# Nanobody substitutions at a helical surface of an ArsR family regulator

The target, an ArsR family transcriptional regulator from Pseudomonadota, presents a largely helical surface in which small and branched nonpolar side chains lie beside an arginine and a glutamate. The chemical problem is to cover the nonpolar patch closely while accommodating both charges. The binder is a 126-residue nanobody.

Target sequence: MSYFDYHMEHVRLAVLRVLTEAPGYAGNDSVLASAIGALGLTVTRDQLRTQIAWLEEQNLITTVRPTPSLIVAKITERGCDVAKGVAVIPGVQRPSPGA

Starting binder: QVQLVESGGGPVEAGGSLRLSCAASGRNIRGYSIAWFRQAPGKEREFLSVLQLLFGRTSIADSVKGRFTMSRDPAKITVYLQMNGLKPEDTAVYYCAALPFFYGYRYNPEKRVKDWGQGTQVTVSS

Predicted starting complex, target first:
């Protein structure tokens, strides 16, 4: 598995974890970019949006686009289970204990 | 990578109040939590409080709960520590610190600090 693949699996977990703590379980891609960046996970906005699309395809989040320049993601119950490590899905890094 | 500047320290009489400020800036600053710590001479650094910048969640250490509160200026990335009912044992250098979003109040927060401020002295006279 490539470094890029491991990096994207970490980004996917980080997105889910941020959304589990967000008011209303939702956040836009700018908020997610800030949180991901603070964790040291360097991604472009396009890379982040690709991961958001991937997460939605897996039914881990839903999205809306209030404007062409903004994506709002909301985590699903299945997404919360994955973020906590209750469920496992290939392509999302498993959360470490106590994280 | 994050710049933190504390202010508002100084002398104060026992029973008095001070408000400390921490001006924060840097790349991805909104994804951080900002915490307050203090260190009295000869003692280990003590965690006091943390505020999550993304969502405004706060946590206060039991030792100062009821006397200290955190808030922020929504227009600036500035975080405040309001200290009331000050006692001589509150005398210390007070530091603000930046932590990743997920680590602020769940773990040993000192070990998760990415960036420290330079500190501001608080001196409480009896």
């Amino acid at each position: 598995m490539s470094y890029f693949d491991y990096h994207m699996e970490h980004v996917r977990l980080a997105v889910l974890r941020v959304l589990t703590e967000a008011p209303g379980y939702a956040g836009n891609d700018s908020v997610l970019a800030s949180a991901i960046g603070a964790l040291g996970l360097t991604v472009t906005r396009d890379q982040l949006r690709t991961q958001i699309a991937w997460l939605e395809e897996q039914n881990l989040i839903t999205t809306v686009r209030p404007t062409p320049s903004l994506i709002v993601a909301k985590i699903t119950e299945r997404g919360c289970d994955v973020a906590k490590g209750v469920a496992v899905i290939p392509g999302v890094q498993r959360p470490s204990p106590g994280a | 990578q994050v710049q933190l500047v504390e202010s508002g320290g100084g002398p104060v009489e026992a029973g008095g109040s001070l408000r400390l400020s921490c001006a924060a800036s840097g790349r991805n600053i909104r994804g951080y939590s900002i915490a307050w710590f203090r260190q009295a001479p000869g003692k280990e650094r003590e965690f006091l409080s943390v505020l999550q910048l993304l969502f405004g969640r706060t946590s206060i250490a039991d030792s100062v709960k009821g006397r200290f509160t955190m808030s922020r200026d929504p227009a600036k990335i500035t975080v405040y520590l309001q200290m009331n009912g000050l006692k001589p044992e509150d005398t210390a250098v007070y530091y603000c610190a930046a932590l990743p979003f997920f680590y602020g109040y769940r773990y040993n927060p000192e070990k998760r600090v990415k960036d420290w401020g330079q500190g501001t002295q608080v001196t409480v006279s009896s």

Residues are numbered sequentially along each chain, without an antibody numbering scheme. All structures and binding effects are model predictions, and experiments might show otherwise. Each mutant is built from and compared with the reference, the best design up to that point.

## 1. Tyr32→Gly, Arg57→Ala and Phe102→Met

With these three substitutions, the binder is predicted to bind much less tightly. In the starting design, binder Tyr32 (CDR1) rests on target Ala38, Arg57 (CDR2) grazes target Glu21, and Phe102 (CDR3) lies against target Arg17 and Leu39. The mutant cannot be placed reliably. Removing two rings may cost nonpolar coverage, but the individual effects are inseparable. The starting design remains the reference.

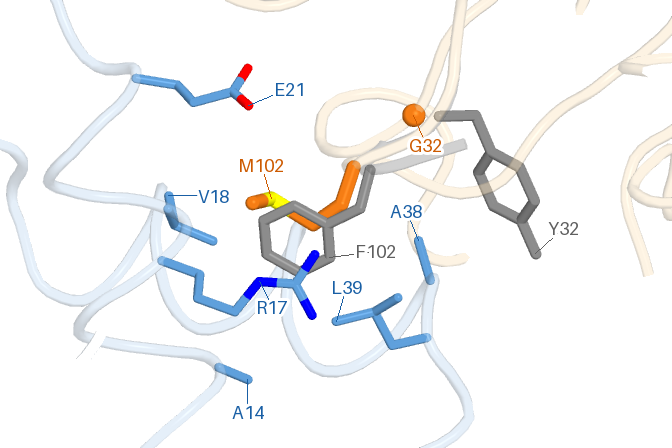
Phe102→Met and Tyr32→Gly overlaid on the reference pose, with old side chains gray, new ones orange and target residues, including Arg17, Ala38 and Leu39, blue. Each close-up shows one of several predicted models, with close polar atoms joined by dashes; some don't hold up in repeat predictions, and the text doesn't count them.

## 2. Phe55→Leu, Arg57→Ser and Tyr107→Val

In this binder, the three substitutions sharply reduce predicted binding. Binder Phe55 (CDR2) originally spans target Val18, Glu21, Ala22, Pro23 and Val31, while Tyr107 (CDR3) hydrogen-bonds to the backbone of target Gly98 and Ala99. All three replacements are smaller, including serine at the marginal Arg57 contact. No dependable pose emerges to show which loss matters, and none is retained.

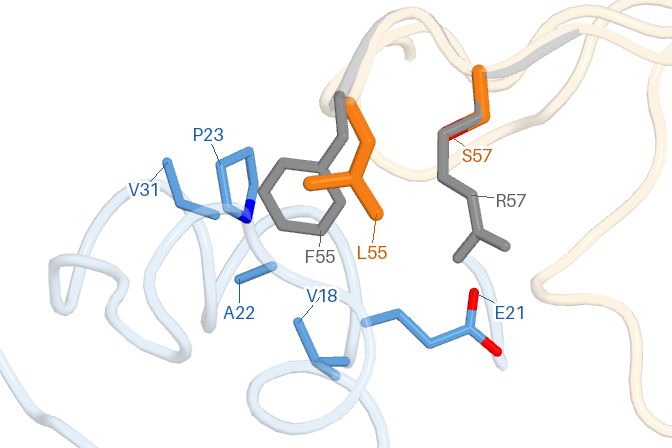
Phe55→Leu and Arg57→Ser overlaid on the reference pose near target Glu21, Pro23 and Val31.

## 3. Gly31→Ala

Introducing Gly31→Ala is expected to lower binding. Binder Gly31 (CDR1) sits just within reach of target Ser34, Ala35 and Ala38, and the mutant's placement is uncertain. Even a methyl group may crowd this helix, or the loop may need a backbone conformation that favors glycine. Glycine stays.

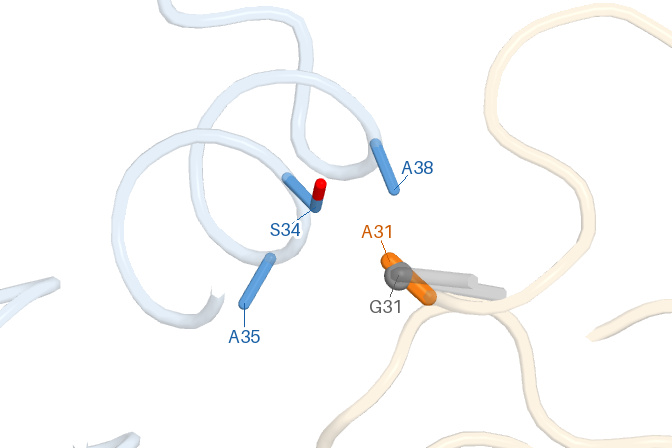
Gly31→Ala beside target Ser34, Ala35 and Ala38.

## 4. Phe102→Leu, Tyr107→Gly and Lys111→Arg

Following these CDR3 substitutions, the modelled complex is much more stable. Binder Leu102 keeps the phenylalanine's contacts with target Arg17 and Leu39, adds Val18, and forms a backbone hydrogen bond to Arg17. Gly107 gives up the tyrosine's contacts, and position 111 makes no persistent contact as either lysine or arginine.

Elsewhere, binder Pro100 now meets target Ala38 and Leu39, and Phe101 reaches target Ala35, although binder Gln52 loses its hydrogen bond to target Glu21. CDR3 seems to seat more fully on the nonpolar patch, but this mutant alone cannot apportion the credit. It becomes the reference, carrying all three substitutions forward.

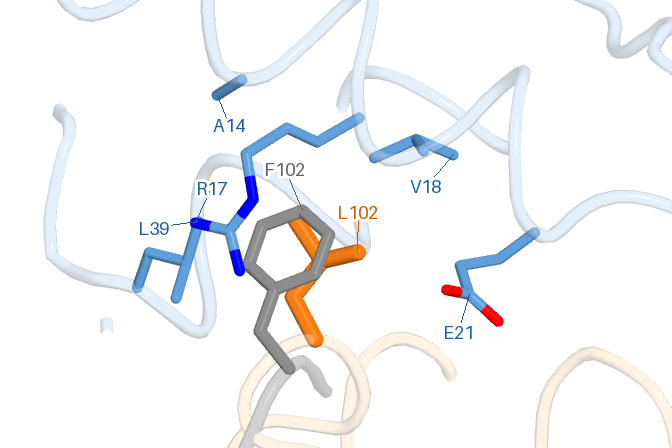
Phe102→Leu among target Ala14, Arg17, Val18, Glu21 and Leu39.

## 5. Leu102→Phe

Leu102→Phe leaves the nanobody a far weaker binder in the model. The restored ring only brushes target Glu21, forfeiting leucine's contacts with Arg17, Val18 and Leu39 and the backbone hydrogen bond. Binder Gln52 regains its bond to target Glu21, but Asn28 leaves target Ser34 and Pro100 leaves target Ala38.

This reversal isolates position 102: in the present loop, a compact branched side chain apparently fits better than a broad, flat ring. Leucine is kept.

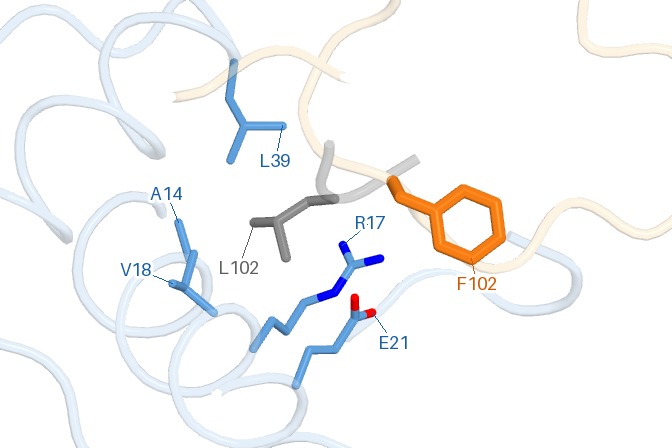
Leu102→Phe near target Arg17, Val18, Glu21 and Leu39.

## 6. Phe55→Leu

Phe55→Leu within CDR2 strongly disfavors predicted binding. The binder's ring covers target Glu21, Ala22, Pro23 and Val31 in the reference, whereas the leucine mutant has no well-defined pose. Leucine is also nonpolar, so this surface probably calls for the ring's reach and flat shape. Phe55 stays.

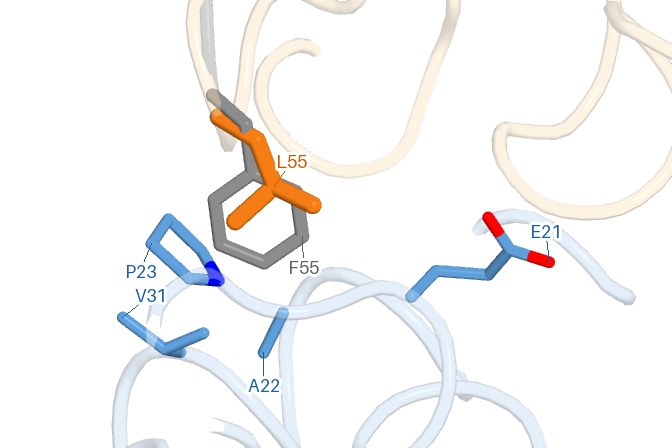
Phe55→Leu beside target Glu21, Ala22, Pro23 and Val31.

## 7. Gly107→Ser

With Gly107→Ser, the modelled binder appears to hold the target less tightly. Neither residue makes lasting contact with the target, so contacts do not explain the decline. Glycine may permit a useful CDR3 conformation, and it is retained.

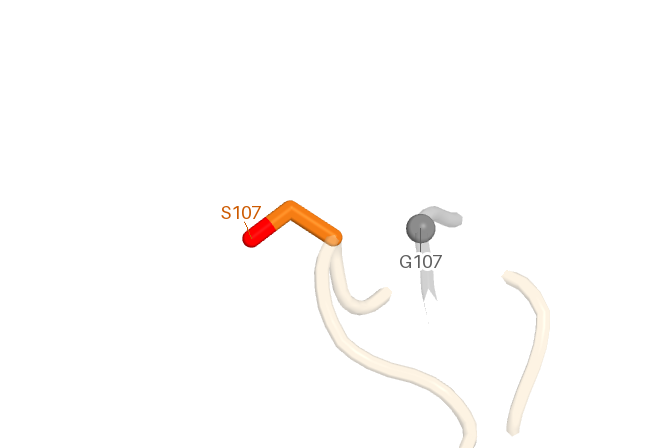
Gly107→Ser, with no target residue close enough to be drawn.

## 8. Asn28→Leu, Phe101→Tyr and Leu102→Gln

In this binder, the combination greatly reduces computed binding. Binder Leu28 (CDR1) keeps target Gly37 but loses Ser34. Tyr101 retains target Val18 and Ala35, exchanges Glu21 for Ala38 and Leu39, and makes a backbone-to-backbone hydrogen bond with Ala38. Binder Tyr103 also reaches target Arg17.

However, binder Gln102 disengages, and Pro100 loses target Ala38 and Leu39. A polar amide plausibly suits leucine's largely nonpolar site poorly, although the other substitutions may contribute. The reference is unchanged.

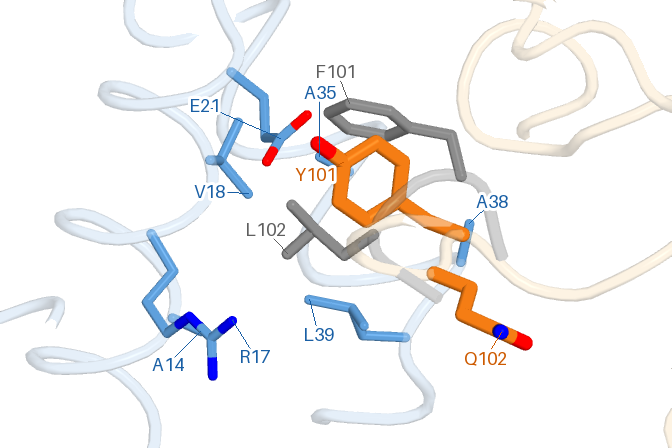
Phe101→Tyr and Leu102→Gln near target Arg17, Val18, Ala38 and Leu39.

## 9. Gly31→Ser

Introducing Gly31→Ser is predicted to lower binding substantially. Where the binder's glycine skims target Ser34, Ala35 and Ala38, serine yields no trustworthy pose. Polar serine and nonpolar alanine both fall short, suggesting a constraint of space or backbone geometry. Serine is not adopted.

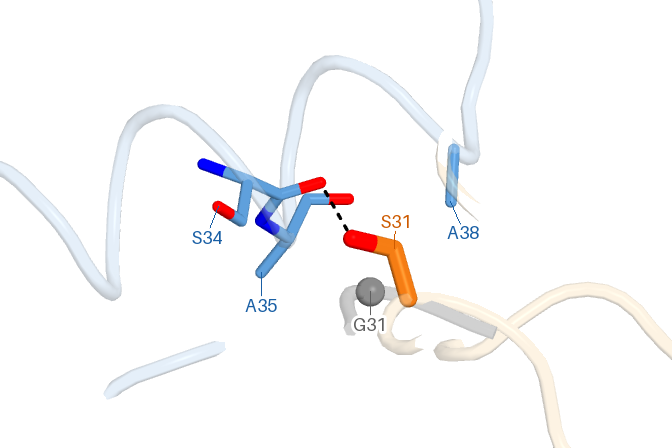
Gly31→Ser beside target Ser34, Ala35 and Ala38.

## 10. Gln52→Glu

Following Gln52→Glu, the predicted complex is more stable. This CDR2 position has no sustained target contact before or after. Binder Arg57 gains a contact with target Pro23, while Asn28 loses target Ser34 and Phe101 loses target Ala35. The new negative charge might help orient Arg57, but the contacts do not establish a cause. This mutant becomes the reference.

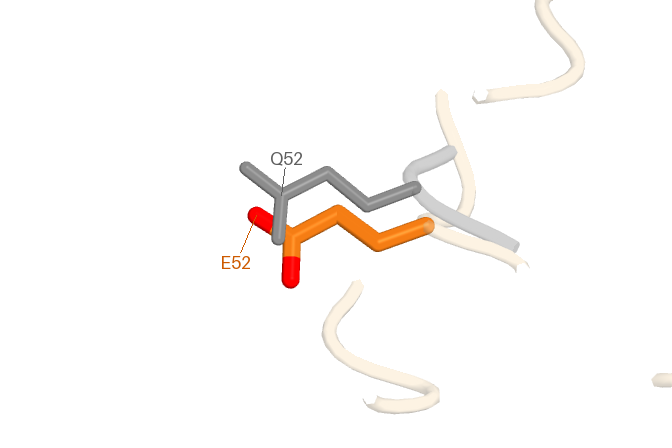
Gln52→Glu, with no target residue near enough to appear.

## 11. Gly31→Arg

Gly31→Arg makes the nanobody a much weaker predicted binder. A long, charged side chain replaces the binder's glycine next to target Ser34, Ala35 and Ala38, and the complex cannot be modelled with confidence. This fits the idea that the position tolerates little beyond backbone. The reference stands.

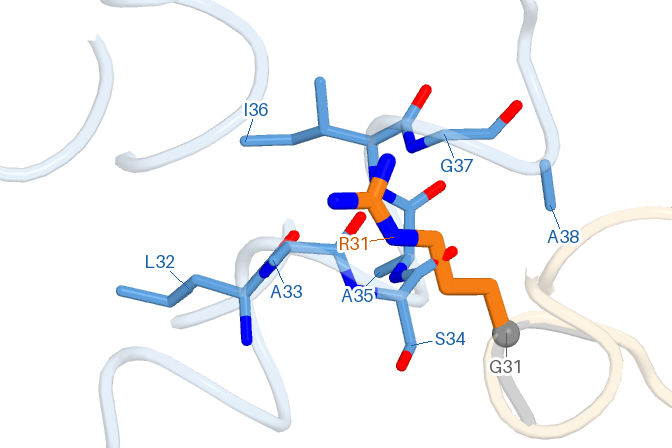
Gly31→Arg overlaid on the reference pose along target Leu32 to Ala38.

## 12. Asn28→Asp, Arg30→Glu and Leu99→Ile

Together, these substitutions in CDR1 and CDR3 strongly disfavor binding in the model. Their own contacts are unchanged: binder position 28 meets target Gly37, position 30 grazes target Ser34, and position 99 has no stable contact.

The differences lie elsewhere. Binder Arg57, Pro100 and Leu102 lose packing against target Pro23, Ala38 and Arg17, respectively, while binder Tyr103 gains target Arg17 and the Gly104 backbone hydrogen-bonds to target Glu21. Added negative charge in CDR1 or altered branching at the base of CDR3 could disturb the loops indirectly. None is carried forward.

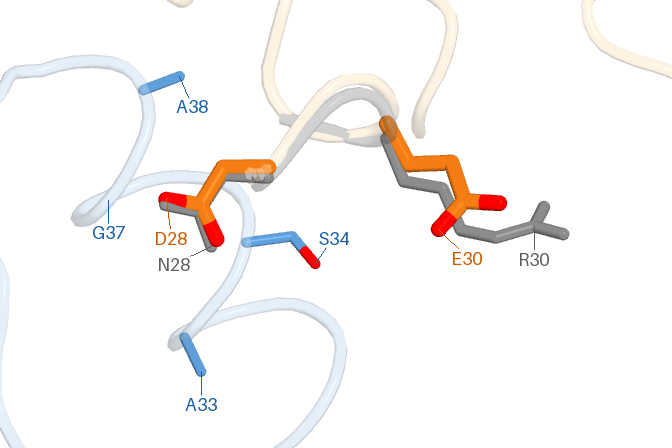
Asn28→Asp and Arg30→Glu near target Ala33, Ser34, Gly37 and Ala38.

## 13. Gly31→Arg, Tyr32→Phe and Leu102→Met

With these substitutions, predicted binding is far weaker, and the pose is unresolved. In the reference, binder Gly31 and Tyr32 lie by target Ala38, and Leu102 contacts target Ala14, Arg17, Val18 and Leu39. Gly31→Arg alone already causes a large decline, so little can be inferred about removing the tyrosine hydroxyl or using unbranched methionine. The reference is kept.

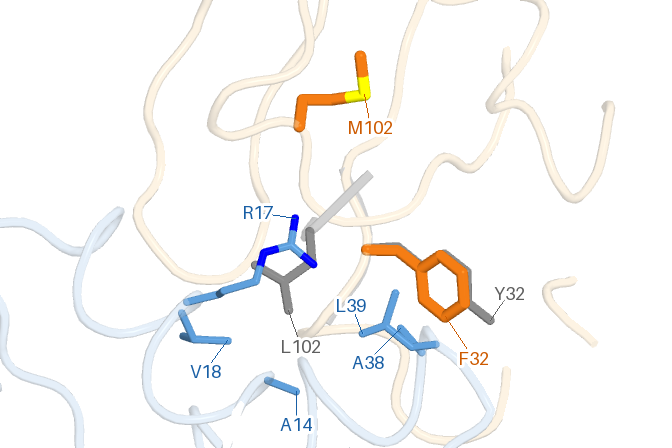
Leu102→Met and Tyr32→Phe overlaid on the reference pose near target Arg17, Ala38 and Leu39.

## 14. Asn28→Asp

In this binder, Asn28→Asp does not appreciably alter predicted binding. Aspartate is similar in size to asparagine and keeps the contact with target Gly37. The decline in mutant 12 therefore probably involves Arg30→Glu or Leu99→Ile, alone or in combination with the other changes. With no clear gain, the reference keeps Asn28.

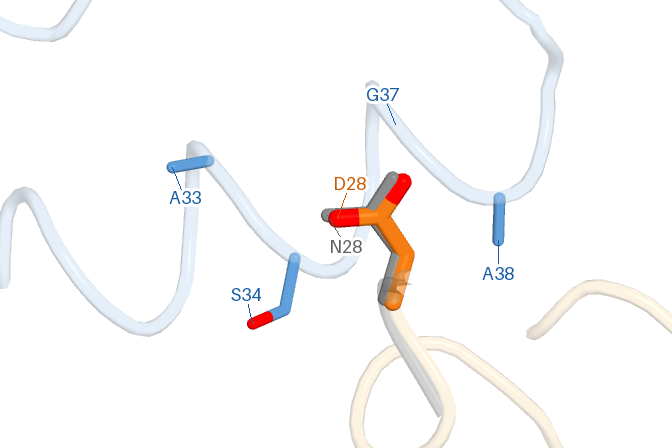
Asn28→Asp near target Ala33, Ser34, Gly37 and Ala38.

## 15. Gly31→Leu

Introducing Gly31→Leu is expected to lower binding sharply. The binder's light contact with target Ser34, Ala35 and Ala38 gives way to an uncertain pose. Leucine might seem a good match for two alanines, but small, polar, charged and bulky nonpolar replacements all fare worse than glycine, again suggesting crowding or backbone strain. Glycine remains.

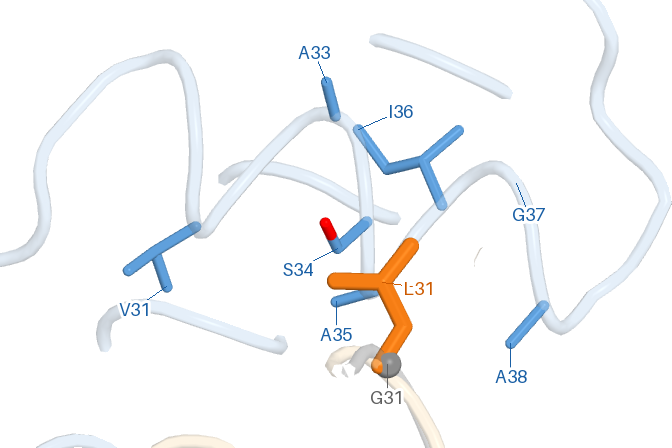
Gly31→Leu overlaid on the reference pose near target Val31, Ser34, Ala35 and Ala38.

## 16. Phe55→Tyr, Tyr103→Phe and Lys114→Ser

Following these substitutions, the computed complex is much less stable, and the binder shifts on the target. Binder Tyr55 keeps target Ala22 and Pro23 but loses Val31. In CDR3, position 103 moves from target Leu39 to Glu21, and Ser114 lacks the lysine's slight contact with target Ala38. Binder Arg57, Pro100 and Leu102 also lose packing against target Pro23, Ala38 and Arg17, respectively.

A hydroxyl at position 55 may suit its nonpolar surroundings poorly, but no single substitution can be blamed. The reference is unchanged.

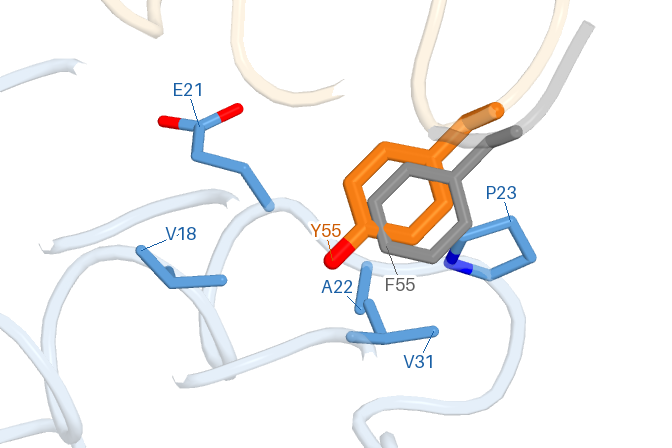
Phe55→Tyr beside target Val18, Glu21, Ala22, Pro23 and Val31.

## Final design and site preferences

The best design is mutant 10, carrying Gln52→Glu, Phe102→Leu, Tyr107→Gly and Lys111→Arg. It is predicted to bind far better than the starting design, with a confidently modelled interface.

Final binder: QVQLVESGGGPVEAGGSLRLSCAASGRNIRGYSIAWFRQAPGKEREFLSVLELLFGRTSIADSVKGRFTMSRDPAKITVYLQMNGLKPEDTAVYYCAALPFLYGYRGNPERRVKDWGQGTQVTVSS

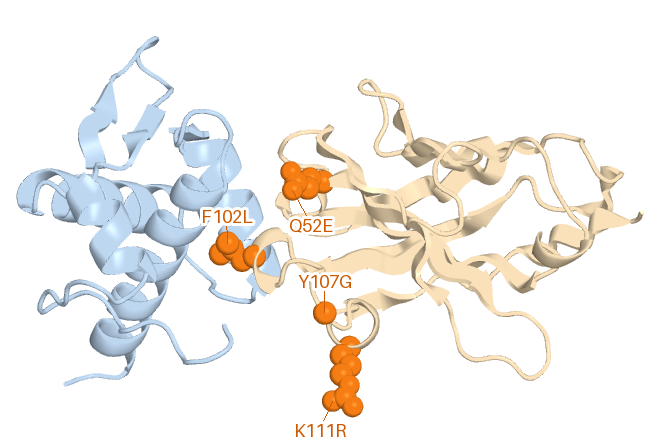
The whole final complex, with the target pale blue, the binder pale orange and side chains that differ from the start as orange spheres.

The predictions favor close nonpolar coverage by CDR2 and CDR3. The best-supported choices are leucine at binder position 102, against target Ala14, Arg17, Val18 and Leu39, and phenylalanine at position 55, over target Ala22, Pro23 and Val31. Exchanging either residue type for the other is strongly disfavored, so shape appears to matter as well as hydrophobicity.

Around these, binder Leu54 covers target Val31 and Ala35, Pro100 covers Ala38 and Leu39, Phe101 covers Val18 and Glu21, Tyr103 meets Leu39, and Tyr32 meets Ala38. Binder Arg57 touches target Pro23 and hydrogen-bonds to the Glu21 backbone. None of these binder positions is varied alone, so their requirements are less certain.

The predictions also favor glycine at binder position 31, glycine over serine at 107, and glutamate over glutamine at 52, although the last two positions make no steady target contact. Position 28 accepts asparagine or aspartate. They argue against adding a side chain at 31 and, more tentatively, against changes that pull binder Pro100 and Leu102 off the target's helices, even when new hydrogen bonds form elsewhere.